The target was bacterial phosphoribosylglycinamide formyltransferase.

Target sequence: MKRIGVLVSGGGSNLQAIIDSIDNGSLEAEIAVVISNKPGVFALERASTHGIPTLVIDHRGFAVNHEFDAAILKVLLEYRVDLVCLAGFLRILDRILTDAYPNRVLNIHPALLPAFGGKGMYGHHVHEAVIASGTKYSGATVHLVTPETDIGPIIRQGIVAITDTDTPETLAEKVLKIEHQIYPEAIKSVLEERIIIDGMRTRENLGRESK

Starting binder sequence: MLTWEEKAFKIHKEFVKLIKENGLKVKNYLIIKPKKLILIGKVDGEELELIFTKENSDEADKYAKRVLEYVEKVLKQ

The predicted pose of the binder on its target:
């Protein structure tokens, strides 16, 4: 059974989508550990009430960021994590983590990267920027995080249309639904080793069937 | 020989296993700090706090094992 470590900073709705996909059998994996950098967030409740090992590593309790990231890495290794999934995790990962999990750190972003990424583009701010830009489409992107870049090769994207009556709030709801669909699907593809990486491009090997 | 941190991780995993096997939906967290690990739990309406440090790890481990045995006994009732 492949083992997932999930990093969170907040409500954990993508964590819940991963839990639900495991529970309904569409994703064959185990969530070995959930790590939050903040105490008291709802994601902790989601994890602990589903019998998932749940840890809090508050970045503010560490003198330097390297020590914080090293503590996360120690936990991931202790719980024998095979794949790291960032699910609303608001801290930039140190190279120590991405070097230890080559092509095994995933993030989901609530926009169609490379558009609407970068500094300050998280949570509701993304949807505010998208609406203000006048674009007609938005969506979500699942991508790798590598030692070289926080926005690595894209694994999967999902598209939503923006209507004339959409607000940042209604767009956020639409995008969240697509996030909940594509993140478990992307995780499955990575765990089944169907992703072929070529620079910043990926392709999925779908042609092989087991007999 | 386990380090003081490894003792805390092992006890945390045992708590989570007991809770999951008995269908319980209660808080059980391990809080990681530079020099101590704090296991927070709730069993049978009672809140638990187990603190592991390098200095107390043998005593904390022994106490935690007795707590686990008590919890298991309570859950079988």
């Amino acid at each position: 059974m492949k083992r997932i470590g999930v990093l969170v900073s907040g409500g954990g709705s993508n964590l819940q989508a991963i839990i639900d996909s495991i529970d309904n059998g569409s994703l064959e994996a185990e969530i070995a550990v959930v790590i939050s950098n903040k105490p008291g967030v709802f994601a902790l409740e989601r994890a602990s009430t589903h019998g998932i090992p749940t840890l809090v590593i508050d970045h503010r309790g560490f003198a330097v960021n390297h020590e914080f990231d090293a503590a996360i890495l120690k936990v991931l290794l202790e719980y024998r994590v095979d794949l790291v999934c960032l699910a609303g995790f608001l801290r930039i990962l140190d190279r120590i983590l991405t070097d230890a999990y080559p092509n095994r750190v995933l993030n989901i972003h609530p926009a169609l990267l490379p558009a609407f990424g970068g500094k300050g583009m998280y949570g509701h701010h993304v949807h505010e920027a998208v609406i203000a830009s006048g674009t007609k489409y938005s969506g979500a992107t699942v991508h790798l995080v590598t030692p070289e870049t926080d926005i690595g090769p894209i694994i999967r994207q999902g598209i939503v249309a923006i209507t004339d009556t959409d607000t940042p709030e209604t767009l956020a709801e639409k995008v969240l639904k697509i996030e909940h669909q594509i993140y478990p699907e992307a995780i499955k593809s990575v765990l089944e080793e169907r992703i072929i990486i070529d620079g910043m491009r990926t392709r999925e090997n779908l042609g092989r069937e087991s007999k | 020989m386990l380090t003081w941190e490894e003792k805390a991780f092992k006890i945390h995993k045992e708590f989570v296993k007991l809770i999951k096997e008995n269908g319980l939906k209660v808080k059980n967290y391990l809080i990681i700090k530079p020099k101590k690990l704090i296991l927070i739990g709730k069993v049978d309406g009672e809140e638990l706090e187990l603190i592991f440090t390098k200095e107390n790890s043998d005593e904390a481990d022994k106490y935690a094992k007795r707590v686990l045995e008590y919890v298991e006994k309570v859950l079988k009732q």

All structures and binding outcomes here were computed predictions, and none was measured in an experiment.

The first trial was Glu5Ile + Leu30Thr: a far worse binder, by prediction. In the starting design, Glu5 on the binder's first helix formed a salt bridge with the target's Lys74. Leu30, on the binder's first strand, made backbone hydrogen bonds to the target's Thr54 and Val56 while its side chain rested against Leu55. After the swaps, the binder could not be placed reliably on the target. Isoleucine cannot form a salt bridge, and threonine offers less nonpolar surface than leucine, so either loss could have been responsible.

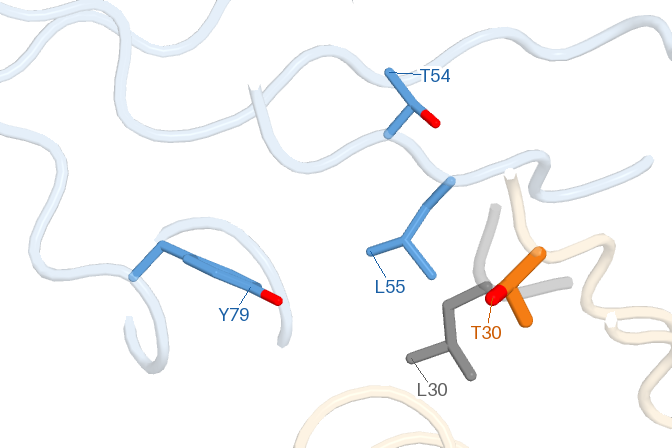
Leu30Thr beside the target's Thr54, Leu55 and Tyr79, with the old side chain in gray, the new one in orange and target residues in blue. Here and below, any dashes link polar atoms that lie close in one sampled model; only those that persist from model to model count as bonds in the text.

Lys25Glu + Leu30Asp was predicted to leave the binder holding the target far less tightly than the starting design did. Lys25, in a binder loop, had leaned on the target's Thr49, but the variant had no dependable binding position in which to trace new contacts. Aspartate at position 30 was a natural suspect, since it put a charge where leucine had met the target's Leu55, and burying a charge beside a hydrocarbon is costly.

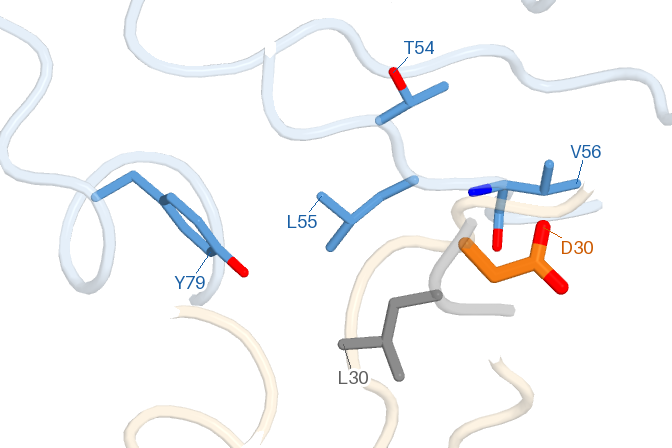
Leu30Asp, with the variant overlaid on the earlier design's pose, near the target's Thr54, Leu55, Val56 and Tyr79.

As a variant of the starting design, Val26Thr + Lys62Glu was a stronger predicted binder, and it became the current lead. The binder's loop residue Val26 had only grazed the target's Ser48, and threonine grazed both Ser48 and Thr49. Position 62, on the binder's second helix, had no consistent contact with the target before or after. Threonine is close to valine in shape but carries a hydroxyl, which may have suited those polar neighbors, though such faint contacts did not really explain the gain.

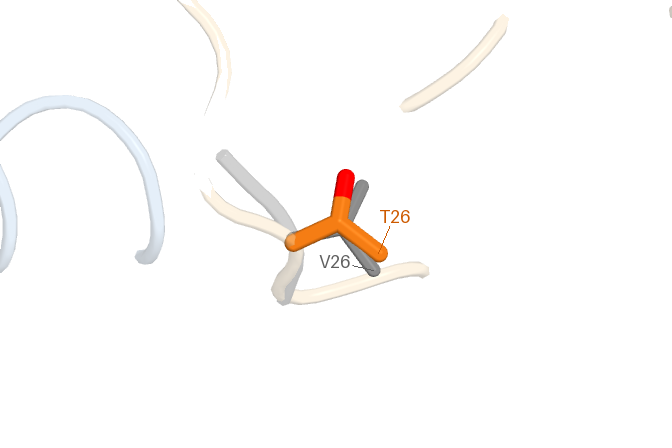
Val26Thr in the binder, with no target residue near enough to be drawn.

When His12Met was applied to the current lead, predicted binding went down sharply. His12, on the binder's first helix, had nestled against the target's Pro53 and Leu55 and hydrogen-bonded to its Tyr79. With methionine there, no convincing complex emerged. Because this swap came alone, the loss belonged to position 12. Methionine can supply nonpolar contact, so the site probably needed histidine's hydrogen bonding, its flat ring, or both.

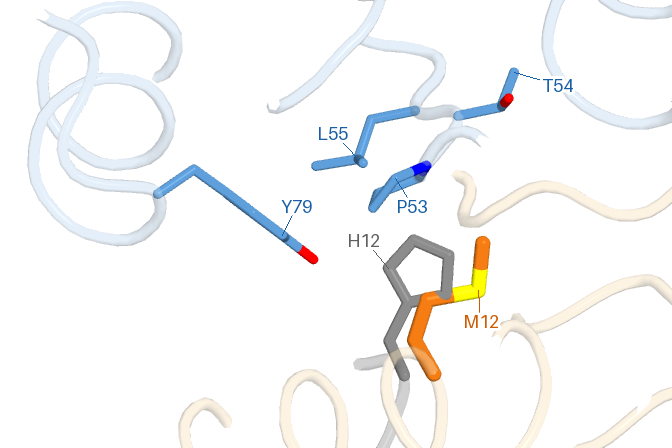
His12Met among the target's Pro53, Thr54, Leu55 and Tyr79.

Next came Glu6Gln + Ile32Val: a better binder in the prediction, and both swaps joined the current lead. Glu6, on the binder's first helix, had sat close to the like-charged Glu78 of the target, whereas neutral glutamine just brushed it. On the binder's strand, Val32 kept the backbone hydrogen bond to the target's Val56 and the contact with Ile57, but gave up isoleucine's contact with Leu55. Relief of charge repulsion was a plausible reason for the gain, although neither swap was tried alone.

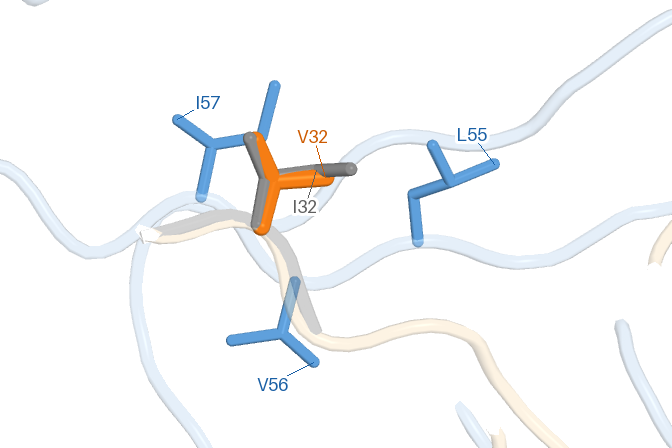
Ile32Val alongside the target's Leu55, Val56 and Ile57.

Lys25His + Leu30Ser probably left the binder gripping the target much less tightly, according to the prediction. The binder's Lys25 had touched the target's Thr49 and its Leu30 had covered the target's Leu55, but where the variant would sit was uncertain. Serine is small and polar and could replace little of leucine's bulk. That fitted a need for nonpolar contact at position 30, without ruling out a cost from the histidine.

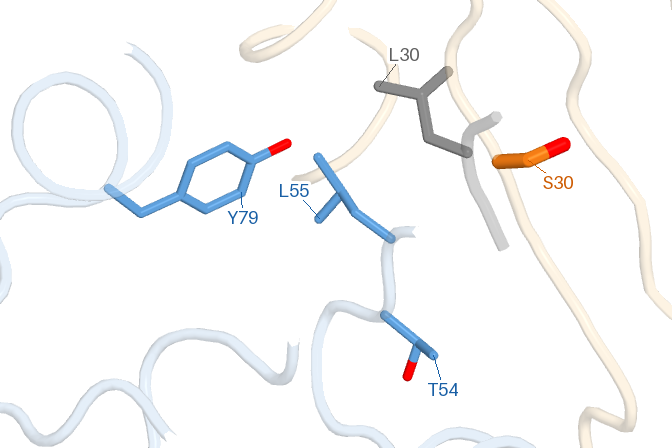
Leu30Ser, superimposed on the earlier design's pose, with the target's Thr54, Leu55 and Tyr79.

As a variant of the current lead, Lys27Glu + Ile31Gln was predicted to be about equally effective, and it was not kept. Lys27, in the binder's loop, had lain against the target's Glu45 and formed a salt bridge with it, while glutamate only skimmed Glu45 and Ser48. Binder strand position 31 hardly reached the target's Val56 with either side chain. Elsewhere, the binder's His12 gained a hydrogen bond to the backbone of the target's Thr54. Either the salt bridge was worth little, as is common on protein surfaces, or other changes offset its loss.

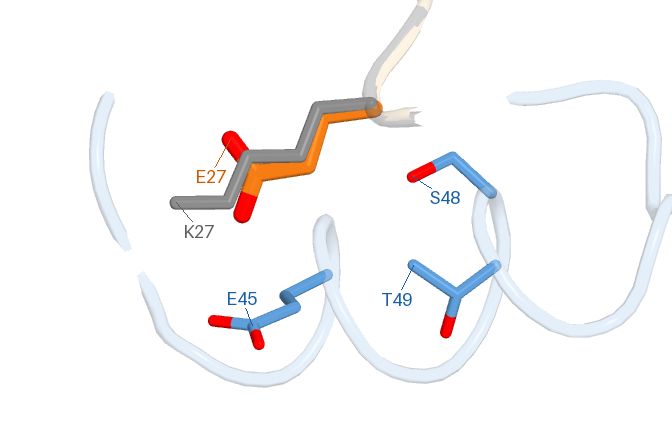
Lys27Glu near the target's Glu45, Ser48 and Thr49.

With Tyr29Glu applied to the binder, computed binding went up, and this variant became the current lead. Tyr29, on the binder's strand, had lain across the target's Thr54 and Val56, and glutamate kept only the Val56 contact. The new interactions appeared nearby: the binder's Asn28 gained hydrogen bonds to the target backbone at Ile52 and Thr54, and its His12 traded packing against Thr54 for a hydrogen bond to that residue's backbone. The binder's Lys27 also stopped pressing against the target's Glu45. Removing the bulky ring may have let the neighboring residues settle into better hydrogen-bonding positions.

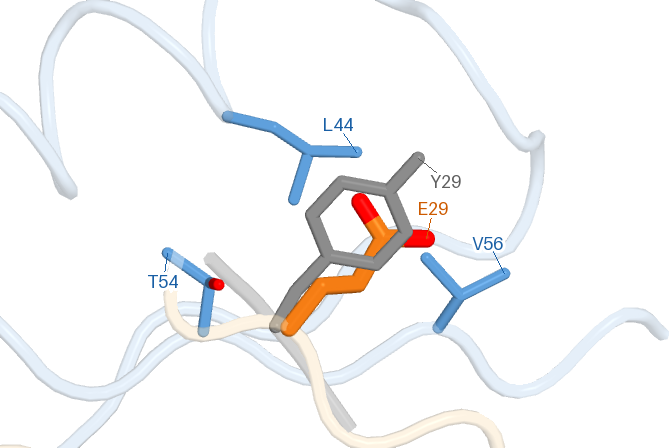
Tyr29Glu with the target's Leu44, Thr54 and Val56.

The next trial was Val16Phe + Ile31Trp: a much worse binder, as modelled. On the binder's first helix, Val16 had touched the target's Pro53, and phenylalanine spread over Gly51 and Ile52 as well. On the strand, tryptophan met the target's Pro39 and Val56, where isoleucine had made only glancing contact with Val56. The binder's Asn28 gained a hydrogen bond from its backbone to the target's Thr54 but lost the one to Ile52, while binder residues Phe9 and Lys20 came away from the target's Lys74 and Gly51, respectively. The large rings seemed to win local contact at the expense of the wider fit.

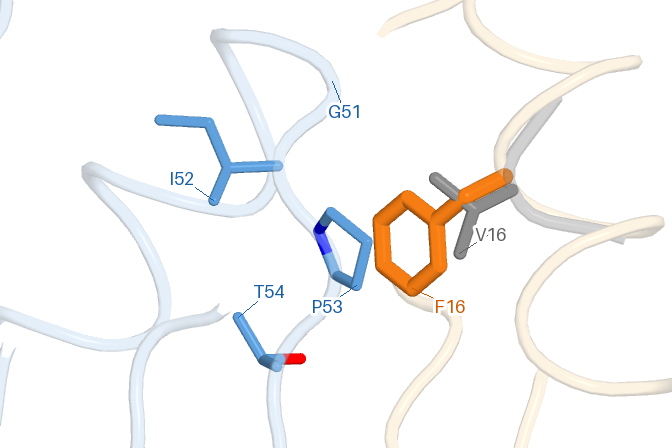
Val16Phe beside the target's Gly51, Ile52, Pro53 and Thr54.

Lys25Arg + Leu30Asp was expected to leave the binder far more loosely attached. The contacts of binder position 25 with the target's Thr49, and of position 30 with the target's strand, could no longer be assessed because no trustworthy arrangement was found. Arginine preserves lysine's charge and long reach, so suspicion again fell mainly on the aspartate, which is both charged and poorly suited to strands.

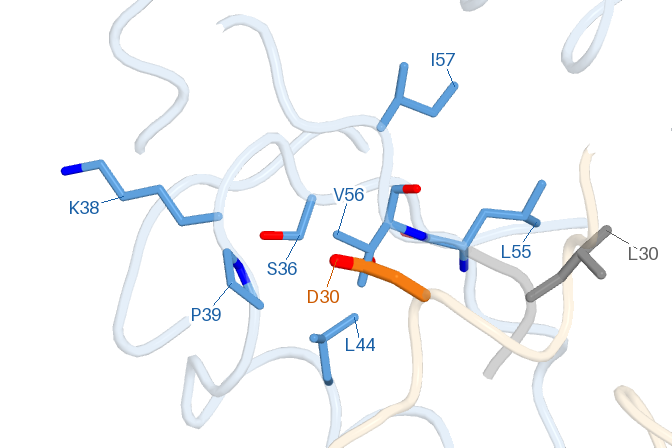
Leu30Asp, laid over the earlier design's pose, with target residues including Leu44, Leu55, Val56 and Ile57.

As a variant of the current lead, Gln6His + Pro34Ala was a far weaker predicted binder. The binder's Gln6 had only just reached the target's Glu78, whereas Pro34, in the loop after the binder's strand, had sat against the target's Gly61 and Phe62. The variant had no well-defined place on the target. Proline restrains the backbone and often fits well against aromatic rings, so alanine may have cost both shape and contact, though the histidine could also have contributed.

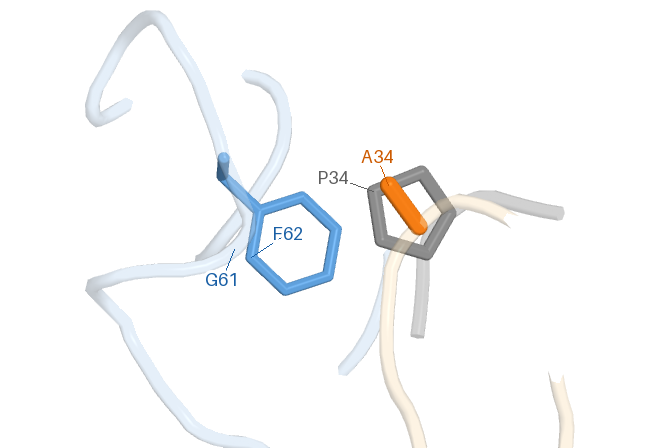
Pro34Ala next to the target's Gly61 and Phe62.

When Lys35Asp was applied, predicted binding stayed roughly flat, and the current lead was retained. This binder loop position made no lasting contact with the target as either lysine or aspartate, which probably explained why reversing its charge mattered so little. The binder's Lys20 lost its contact with the target's Gly51 at no evident cost.

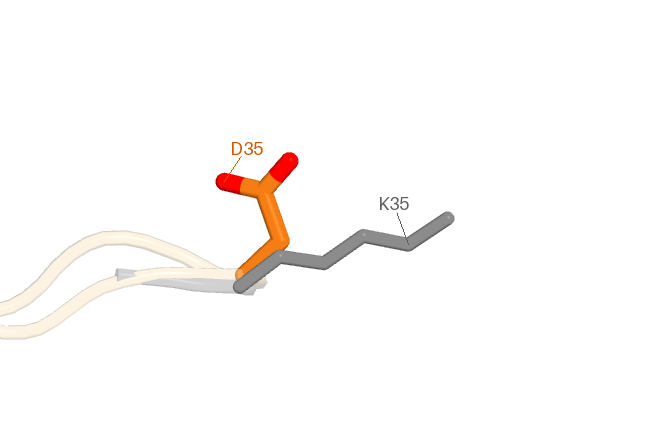
Lys35Asp in the binder, with no target residue close enough to appear.

Then came Phe9Glu + His12Leu: a far worse binder, by computation. Phe9, on the binder's first helix, had fitted against the target's Lys74, Val75, Glu78 and Tyr79. The binder's His12 had touched the target's Pro53, Leu55 and Tyr79 while hydrogen-bonding to Tyr79 and the Thr54 backbone. With both replaced, the binder's placement became unreliable. Glutamate would bring a negative charge near the target's Val75 and Glu78, and leucine, like methionine before it, could not reproduce histidine's ring or polar bonds. Either might have been enough.

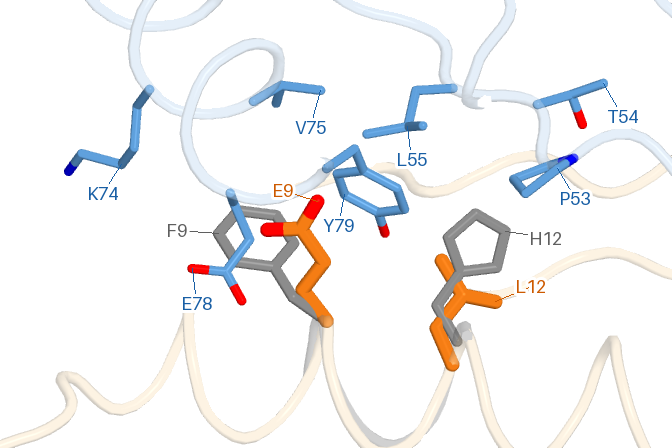
Phe9Glu + His12Leu, overlaid on the earlier design's pose, with the target's Pro53, Thr54, Leu55, Lys74, Val75, Glu78 and Tyr79.

In the prediction, Leu30Phe + Lys33Leu left the binder holding on much less tightly. The binder's Phe30 still met the target's Leu55 and kept the backbone hydrogen bond to Val56, but the one to Thr54 was gone. Binder strand position 33 only grazed the target's Phe62 either way. The binder's Asn28 lost its bonds to the target backbone at Ile52 and Thr54, and its Phe9 lost the target's Lys74, although its Val32 picked up the target's Leu55. The larger ring may have pried part of the strand pairing open, suggesting that size mattered at position 30 along with nonpolar character.

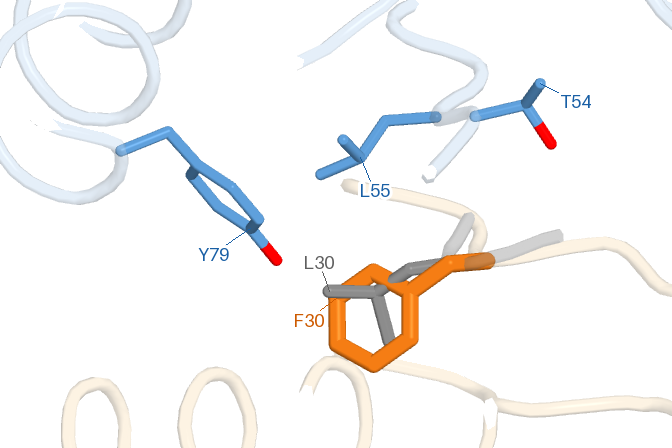
Leu30Phe near the target's Thr54, Leu55 and Tyr79.

As a variant of the current lead, Glu5Trp + Val32Ala was a weaker binder in the modelling. The binder's Trp5 still lay against the target's Lys74 but could not keep glutamate's salt bridge. Its Ala32 retained both the backbone hydrogen bond to the target's Val56 and contact with Ile57, though with a smaller side chain. The lost charge pairing, thinner packing or both could have accounted for the drop.

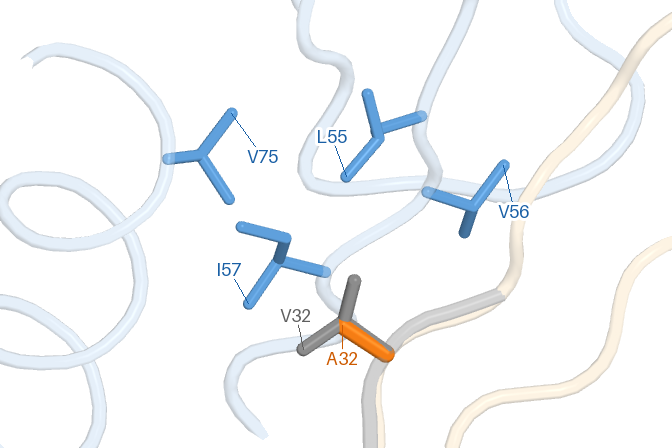
Val32Ala with the target's Leu55, Val56, Ile57 and Val75.

With Glu5Leu + Asn28Asp applied, expected binding fell steeply. The binder's Glu5 had paired with the target's Lys74, and its loop residue Asn28 had hydrogen-bonded to the target's Thr54 side chain and to the backbone at Ile52 and Thr54. No credible bound structure remained. Asparagine's amide can donate hydrogen bonds to backbone carbonyls, which a charged aspartate cannot do despite its similar shape. Leucine also removed the charge at position 5, so the two effects could not be separated.

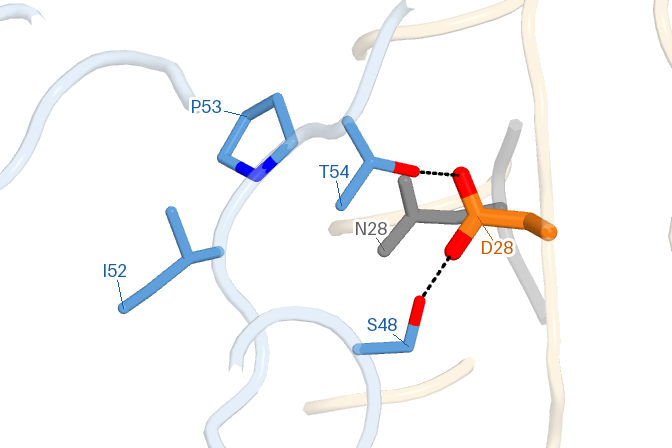
Asn28Asp among the target's Ser48, Ile52, Pro53 and Thr54.

The following trial was Lys25Asn: essentially no change in predicted binding, and the swap was not carried forward. Asparagine kept the binder loop's contact with the target's Thr49 and added a hydrogen bond to that residue's backbone. Such a bond may gain little when it merely replaces one to water. Lysine was evidently dispensable here, which supported, without proving, the idea that position 30 drove the losses when the two were swapped together.

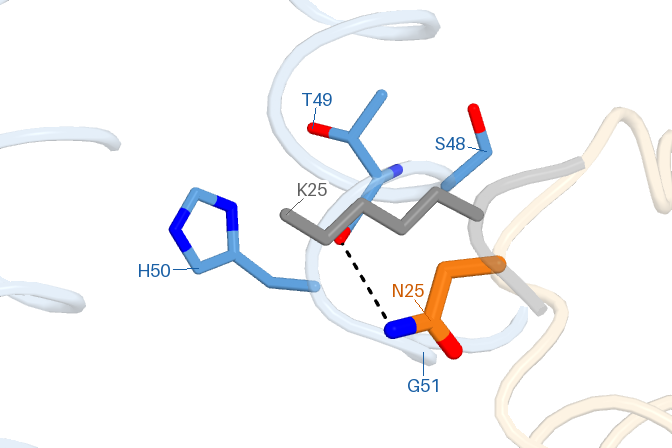
Lys25Asn beside the target's Ser48, Thr49, His50 and Gly51.

Thr26Val + Glu29Tyr, which restored two starting residues, was predicted to leave the binder less tightly bound. Binder position 26 only brushed the target's Ser48 in either form. The binder's Tyr29 regained contact with the target's Thr54, and binder residues His12, Val16 and Val32 added packing with the target's Thr54, Gly51 and Leu55, respectively. However, the binder's Asn28 lost its hydrogen bond to the target's Ile52, and its Phe9 and His12 no longer packed against the target's Lys74 and Tyr79, respectively. This agreed with the earlier result for Tyr29Glu alone, though the valine may have shared in the loss.

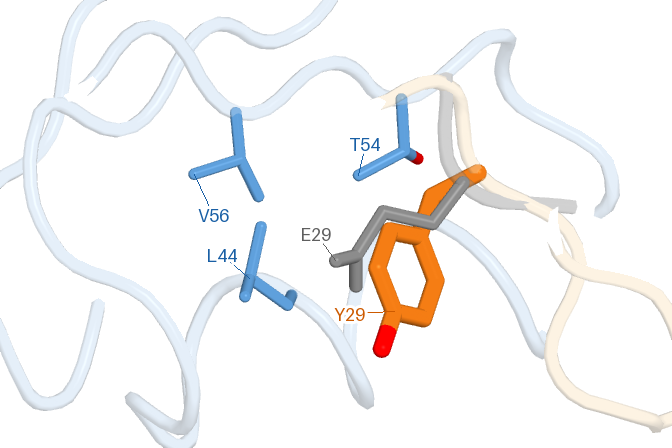
Glu29Tyr with the target's Leu44, Thr54 and Val56.

The best design overall carried Glu6Gln + Val26Thr + Tyr29Glu + Ile32Val + Lys62Glu. It was predicted to bind far better than the starting design, with a confidently modelled interface.

Final binder sequence: MLTWEQKAFKIHKEFVKLIKENGLKTKNELIVKPKKLILIGKVDGEELELIFTKENSDEADEYAKRVLEYVEKVLKQ

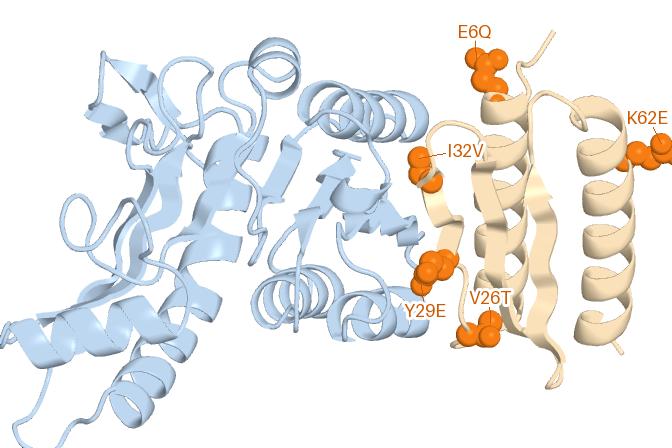
The whole final complex, with the target in pale blue, the binder in pale orange and the side chains that differ from the start as orange spheres.

For this target, the predictions favored a binder that paired a strand with the target's Thr54 to Ile57 stretch and laid a helix against its Lys74 to Tyr79 patch. On the binder's strand, positions 30 and 32 supplied the backbone hydrogen bonds. Position 30 did best with leucine against the target's Leu55, and every variant with a polar, charged or aromatic residue there fared far worse, though each carried a second swap. Valine served well at 32, and glutamate beat tyrosine at 29. Flanking the strand, the favored binder had a hydrogen-bond-donating asparagine at 28 and a proline at 34 against the target's Gly61 and Phe62.

On the binder's helix, the clearest preference was for histidine at 12, linking the target's strand to its Tyr79. Paired swaps also pointed toward an aromatic Phe9, a compact Val16, an acidic Glu5 facing the target's Lys74 and a neutral Gln6 near the target's Glu78. The binder's Lys13 formed a salt bridge with that same glutamate but was never varied, while binder positions 25, 27 and 35 tolerated some change. The predictions argued against replacing the polar partners at binder positions 5 and 12 with nonpolar residues, and against adding bulky rings that gained contact locally while the hydrogen bonds along the target's strand came undone.